User: The target is the C-terminal region or a related portion of a Serratia protein annotated as a bacteriophage P22 antirepressor protein C-terminal domain-containing protein.

Target sequence: MLGALPKAVKNKPTKECMAMDNTQPKNYRKVMSILGISSKSDLDIVVGYLASMLKSESQEYKSQRERISKIITSQDTPRSTQFSDEELCKLGWLWHIANMVVDDIAQIYPLLKAAEHRMAPRFYSIIHEYPRTINEAKRMLRRETMHITYSPFEDNNWSRMLPHLRKE

Starting minibinder, 78 residues: SKKAEEEIDKLYNQHMRALEKIDMDDSLSKEEKVDMLYILGELYVEDMEELEKEINVDVSKYMEAFDKELNEVIKKNQ

Predicted starting complex, target first:
């Protein structure tokens, strides 16, 4: 599947490619060198470790798969909220706008700094301090809007804002 | 067709919700998140292929949309 195979491959001992052992002509050594195994006895040991790891990973994999399947199918507990979905959308847009404003200020700041403008220190503070509060609001809004469903292919106030809110 | 699209959107958002829960879980290490996200991706493909078979609708654009979001979160944690 899309994600799991690279993880298993990453655990291979690729760094240990060395000259192969010893019991066969140079061709056997070349084959074992290509596989990154230094001897036939080392190959048997690696196969044994891989078999054990695959069995253990299969058990852990099944457990994690079941855990994640429960997360997918779980229904969120009804939340106590003082904001309607429409009000949450407006708060999400306020957050998004704040991000865009800070980004615009960051683009202007080098000009103010070069001009030694009296507002340059204020813009510097905005660029370096405000993202912390904006990111805290991001986390809260992600939590409060988790129940919102939208089509990623429709163009509305939710579909234009939520992708930004739900990513880094 | 409209009802079918609603079922696909529901399934998509169920997996997106799971993605968000994993991403926001501070008790998980970055490695643990990546491991779980790969499994989430496998479950998504299986669930969408099963739905495609049941309602006879092409889900390829939903596959691409989720894969994009999933890879962004995985990349953040690598």

Where does the binder sit?

Expert: Its first two helices cover a hydrophobic patch around target Ile68 and Ile72. Helix 1 also reaches target Arg142 and, together with helix 3, the loop carrying target Pro152 and Phe153. All structures and binding effects here are computed, not measured.

User: What does E69F do as a first step?

Expert: Predicted affinity rises sharply. Binder Glu69, in helix 3, has no lasting target contact, whereas Phe69 rests against target Pro163, Arg166 and Lys167. The ring probably buries the proline and the hydrocarbon stems of those basic side chains. This becomes the working design.

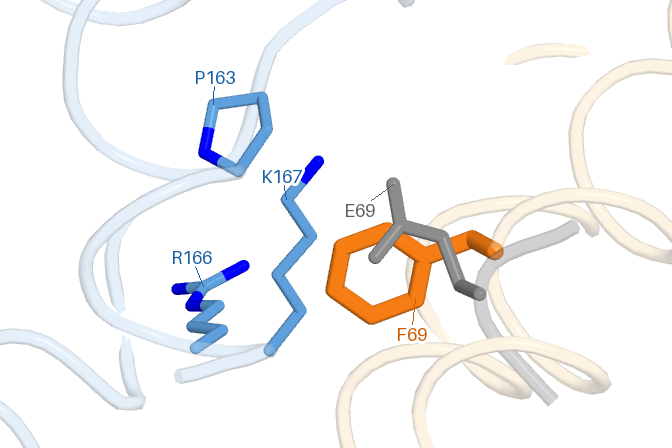
E69F, with the old side chain in gray, the new one in orange, and target Pro163, Arg166 and Lys167 in blue. Dashes in these pictures mark polar contacts in a single prediction; the text goes by what most predictions agree on, which may be fewer bonds.

User: And Y38R/F69K?

Expert: It is expected to be a much weaker binder, so both mutations are dropped. Binder position 38, in helix 2, has no stable partner before or after. Binder Lys69 hydrogen-bonds to the backbone of target Arg166, but gives up the ring's packing and brings positive charge near target Arg142. That may explain the loss, though the mutations are not separated.

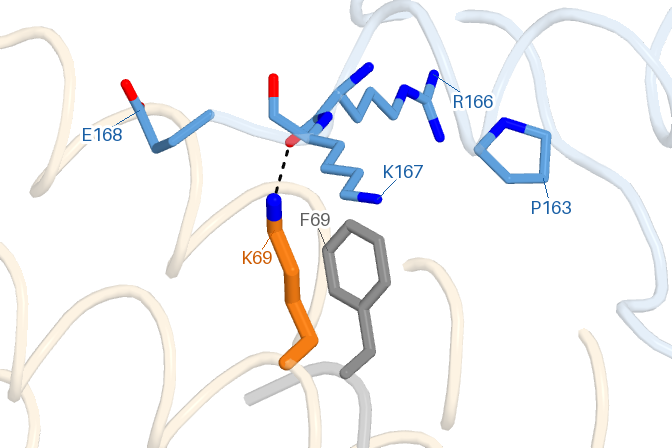
F69K beside target Pro163, Arg166, Lys167 and Glu168.

User: How does K21Y/E72D fare?

Expert: It underperforms the working design in silico. In helix 1, binder Lys21 touches target Ile71 and Met146 and hydrogen-bonds to the backbone of target Asp76; tyrosine keeps only the Ile71 contact. In helix 3, shortening binder Glu72 to aspartate removes a salt bridge with target Lys167. Either loss could matter, and neither mutation is kept.

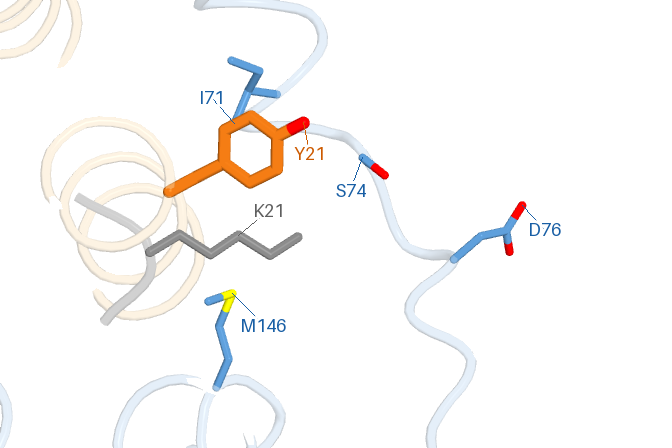
K21Y with target Ile71, Ser74, Asp76 and Met146.

User: What about E20Y?

Expert: Predicted affinity falls steeply. Binder Glu20, in helix 1, forms a salt bridge with target Arg142 and lies against target Met146 and Arg166. Tyrosine still touches these residues and hydrogen-bonds to the Arg142 backbone, but the charge pairing disappears and the binder shifts. An acid seems to suit this spot between arginines, and Glu20 stays.

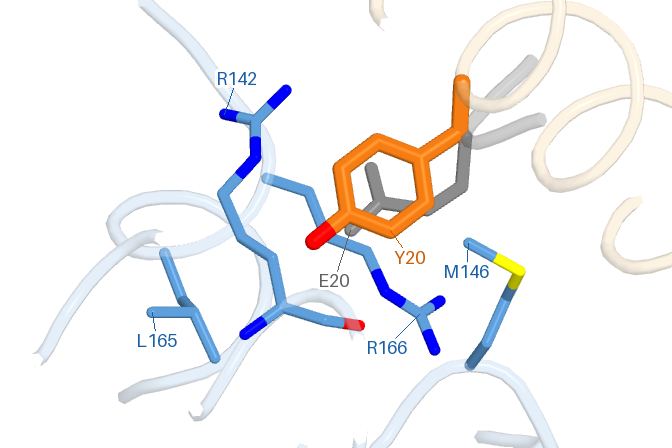
E20Y among target Arg142, Met146, Leu165 and Arg166.

User: What happens with A18G?

Expert: It is predicted to be harmless, with no clear gain. The methyl group of binder Ala18, in helix 1, meets target Ile71 and Ile72, while glycine only grazes Ile71. That small contact apparently contributes little. The working design keeps alanine.

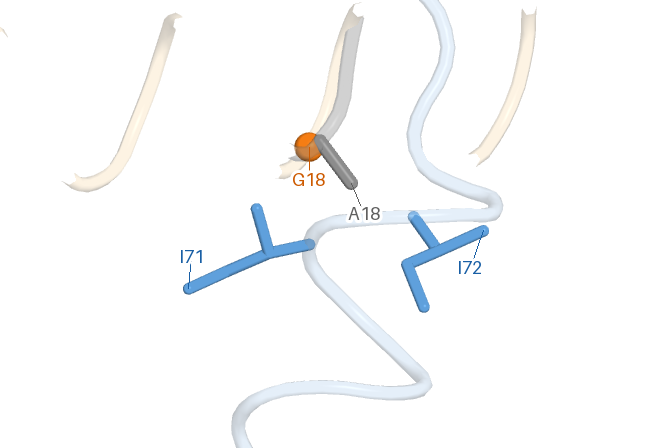
A18G next to target Ile71 and Ile72.

User: And Y12S/H15V?

Expert: Predicted affinity is far lower, and the pair is discarded. In helix 1, binder Tyr12 lies against target Pro152, and binder His15 against target Ile72. The mutant cannot be placed reliably on the target, so its contacts are unknown. Replacing both rings with smaller side chains plausibly removes important packing, but their shares cannot be told apart.

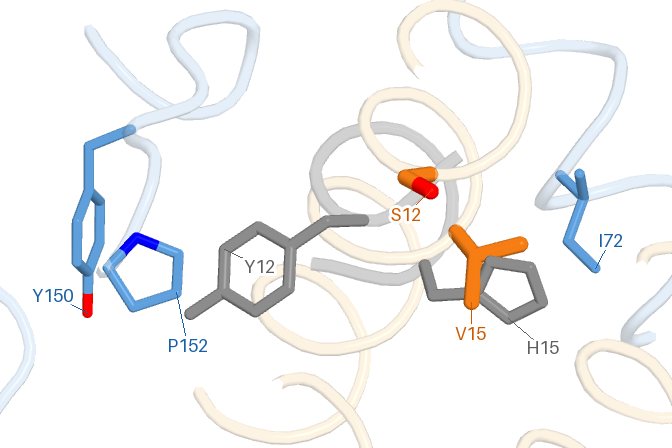
Y12S/H15V with target Ile72, Tyr150 and Pro152.

User: What does A18S do?

Expert: Predicted affinity is essentially unchanged. Binder Ser18 keeps alanine's contact with target Ile72 but not with Ile71. Together with the glycine result, this suggests that the position tolerates various small residues. Alanine remains.

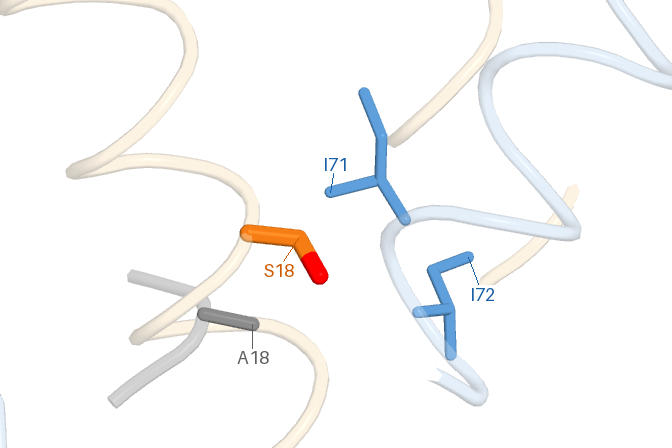
A18S beside target Ile71 and Ile72.

User: How about L40F/F69I?

Expert: This step is predicted to be harmful and is not kept. In helix 2, binder Phe40 covers target Ile68 and Ile72, as leucine does. Binder Ile69, however, loses the ring's contacts with target Pro163, Arg166 and Lys167. Hydrophobicity alone may not suffice there without the ring's reach, although extra bulk at position 40 could also cost something.

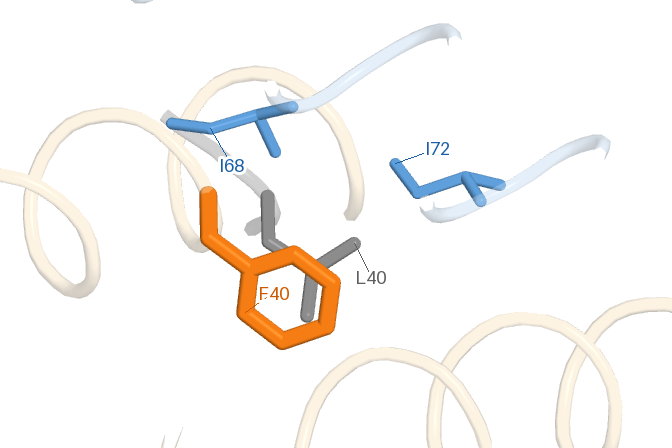
L40F against target Ile68 and Ile72.

User: And E31D?

Expert: It performs about the same in silico. Binder Glu31, in helix 2, makes no persistent target contact, and aspartate merely brushes target Lys7. Keeping the charge at a peripheral position probably changes little. The working design stays as it is.

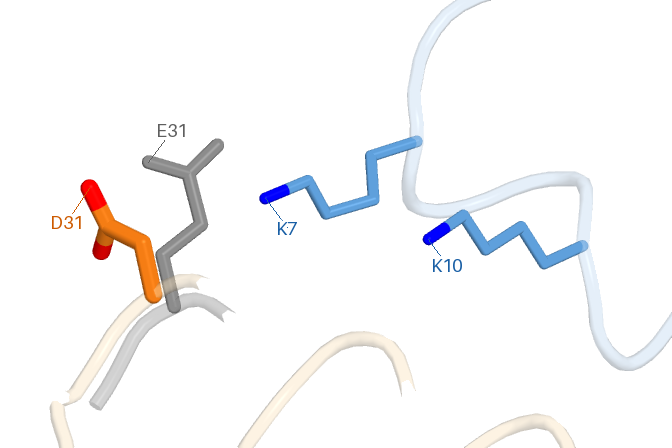
E31D with target Lys7 and Lys10.

User: What comes of M36T/K61Y?

Expert: It underperforms by a wide margin in silico and is dropped. Binder Met36, in helix 2, normally lies along target Arg67 and Ile68, and binder Lys61, in helix 3, along target Phe153. No trustworthy arrangement emerges for the mutant, so new contacts cannot explain the result. Threonine may lack methionine's reach, but tyrosine could also be responsible.

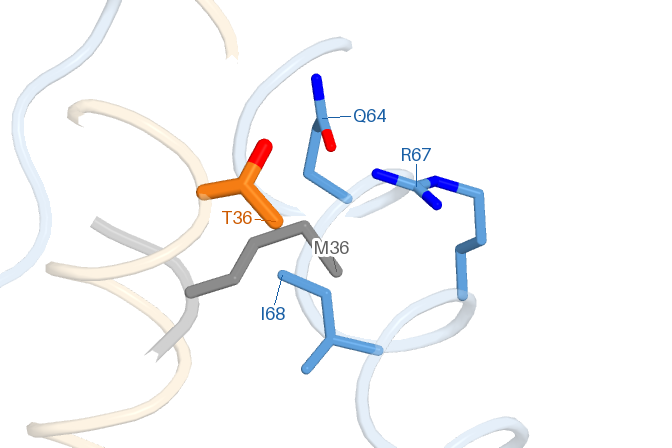
M36T with target Gln64, Arg67 and Ile68.

User: What about Q14Y/H15A?

Expert: A much weaker binder is expected, so neither mutation stays. These helix 1 neighbours trade roles at target Ile72: binder Tyr14 makes fuller contact than glutamine, while Ala15 retains little of histidine's. Binder Asp9, Ala18 and Lys21 also lose packing. Both steps that replace His15 fare badly, which suggests it matters, though neither isolates it.

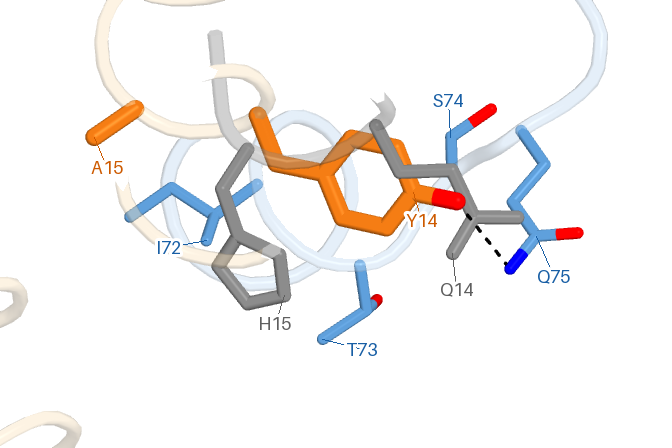
Q14Y/H15A near target Ile72, Thr73, Ser74 and Gln75.

User: How does A65K/Q78Y compare?

Expert: Predicted affinity holds about level. In helix 3, binder Ala65 touches target Phe153, and lysine reaches target Pro152 as well. Binder position 78, at the chain's end, has no regular partner as either residue. The added contact brings no evident benefit, and the pair is not adopted.

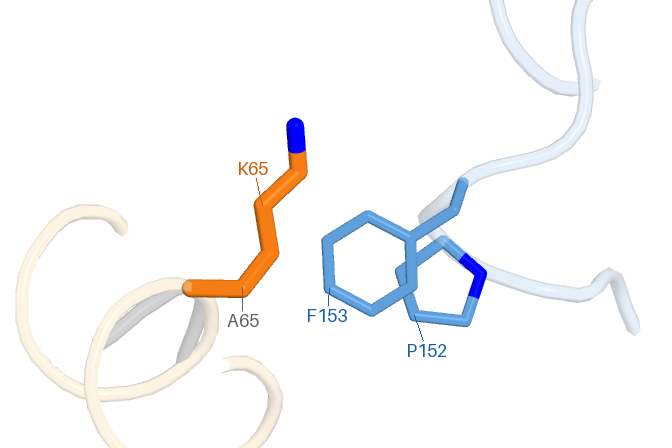
A65K beside target Pro152 and Phe153.

User: And Q14L/K61R?

Expert: This pair outperforms the working design in silico and is carried forward. Binder Leu14 skims target Ile72, as glutamine does, and now target Gln75 too. Binder Arg61, like lysine, rests on target Phe153, and binder Lys21 gains a hydrogen bond to the backbone of target Ser74. Arginine's flat guanidinium group may suit the aromatic ring, but these modest changes do not show which mutation helps.

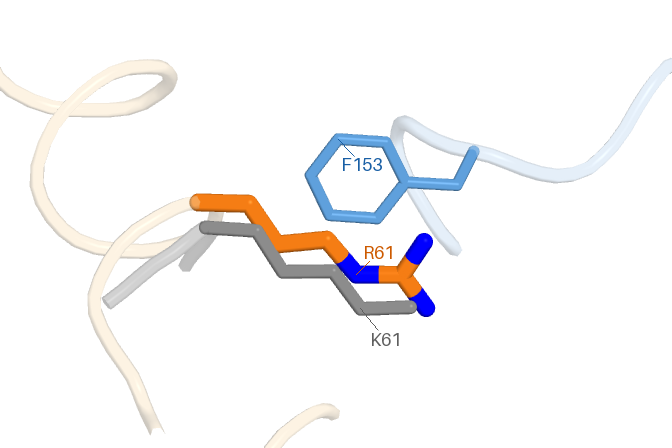
K61R with target Phe153.

User: What does R17H/A65R do?

Expert: Predicted affinity falls a long way. Binder Arg17, in helix 1, hydrogen-bonds to target Gln75 and the backbone of target His147, and touches target Met146. Histidine only brushes target Ile71 and Asp76. Binder Arg65 loses alanine's contacts with target Pro152 and Phe153, and the binder settles differently. Either mutation might drive that shift, and both are rejected.

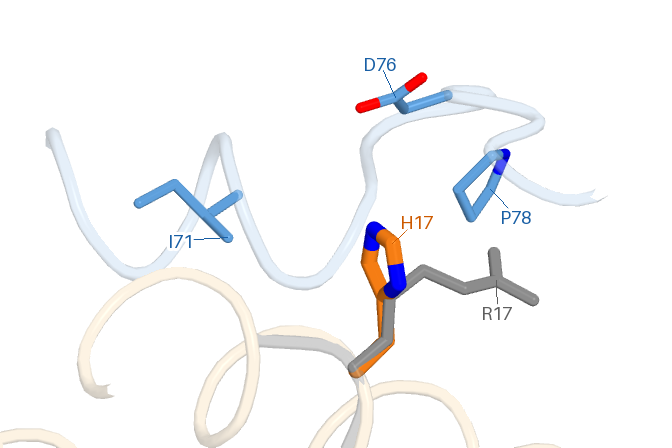
R17H, with the old binder laid onto the new pose, near target Ile71, Asp76 and Pro78.

User: How about E5K/A65V?

Expert: It is expected to be a stronger binder and becomes the working design. Binder Glu5, in helix 1, has no stable partner, whereas Lys5 forms a salt bridge with target Glu154 and a hydrogen bond with target Ser151. Nearby, binder Asp9 and Tyr12 gain hydrogen bonds to target Ser151 and Tyr150, respectively. Binder Val65 touches target Phe153 but no longer Pro152. The charge reversal plausibly secures this loop, though valine may contribute.

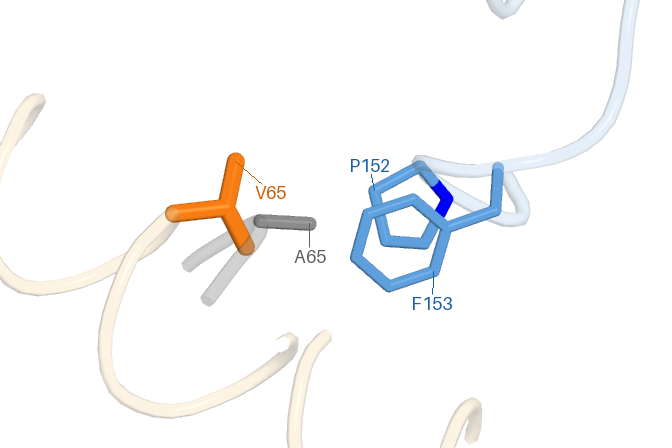
A65V beside target Pro152 and Phe153.

User: And R17S?

Expert: Predicted affinity is lower. Binder Arg17 hydrogen-bonds to target Gln75, while serine loses that bond and only grazes target Met146. Binder Met24 also loses contact with target Arg143. As with histidine, a shorter side chain seems unable to span the gap, so arginine stays.

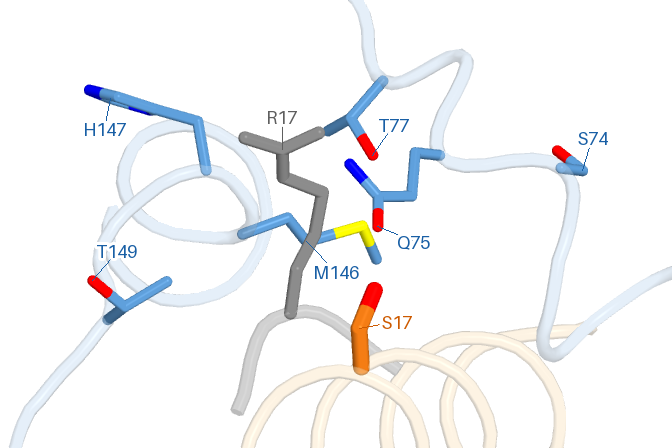
R17S with target Ser74, Gln75, Thr77, Met146, His147 and Thr149.

User: Which design is best overall?

Expert: The one carrying E5K/Q14L/K61R/A65V/E69F. Its predicted affinity is far higher than the starting design's, and its interface is modelled with confidence.

Final sequence: SKKAKEEIDKLYNLHMRALEKIDMDDSLSKEEKVDMLYILGELYVEDMEELEKEINVDVSRYMEVFDKFLNEVIKKNQ

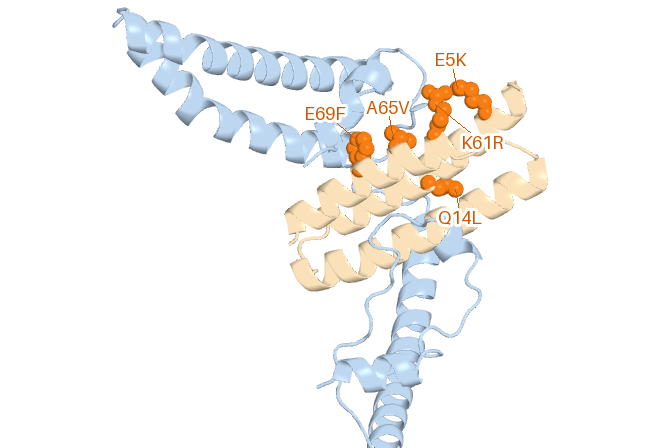
The whole final complex, with the target in pale blue, the binder in pale orange, and side chains that differ from the start as orange spheres.

User: So what does this target want from a binder?

Expert: The predictions favor an aromatic ring at binder position 69 against target Pro163 and Arg166, an acid at 20 facing target Arg142, and a long hydrogen-bond donor at 17 reaching target Gln75. Single mutations support each of these.

Evidence from pairs is less certain. Along the target loop from Tyr150 to Glu154, it favors binder Lys5 for charge pairing and Tyr12, Arg61 and Val65 for packing. On the target's Ile68 and Ile72 patch, it favors keeping binder His15 and Met36, alongside the aliphatic Ile39, Leu40 and Leu43 that cover it in the model.

Binder position 18 tolerates small residues, and 31 either acid. The predictions argue against lysine or isoleucine at 69, trading the charge at 20 or 21 for tyrosine, and shrinking the side chains at 12, 15, 17 or 36.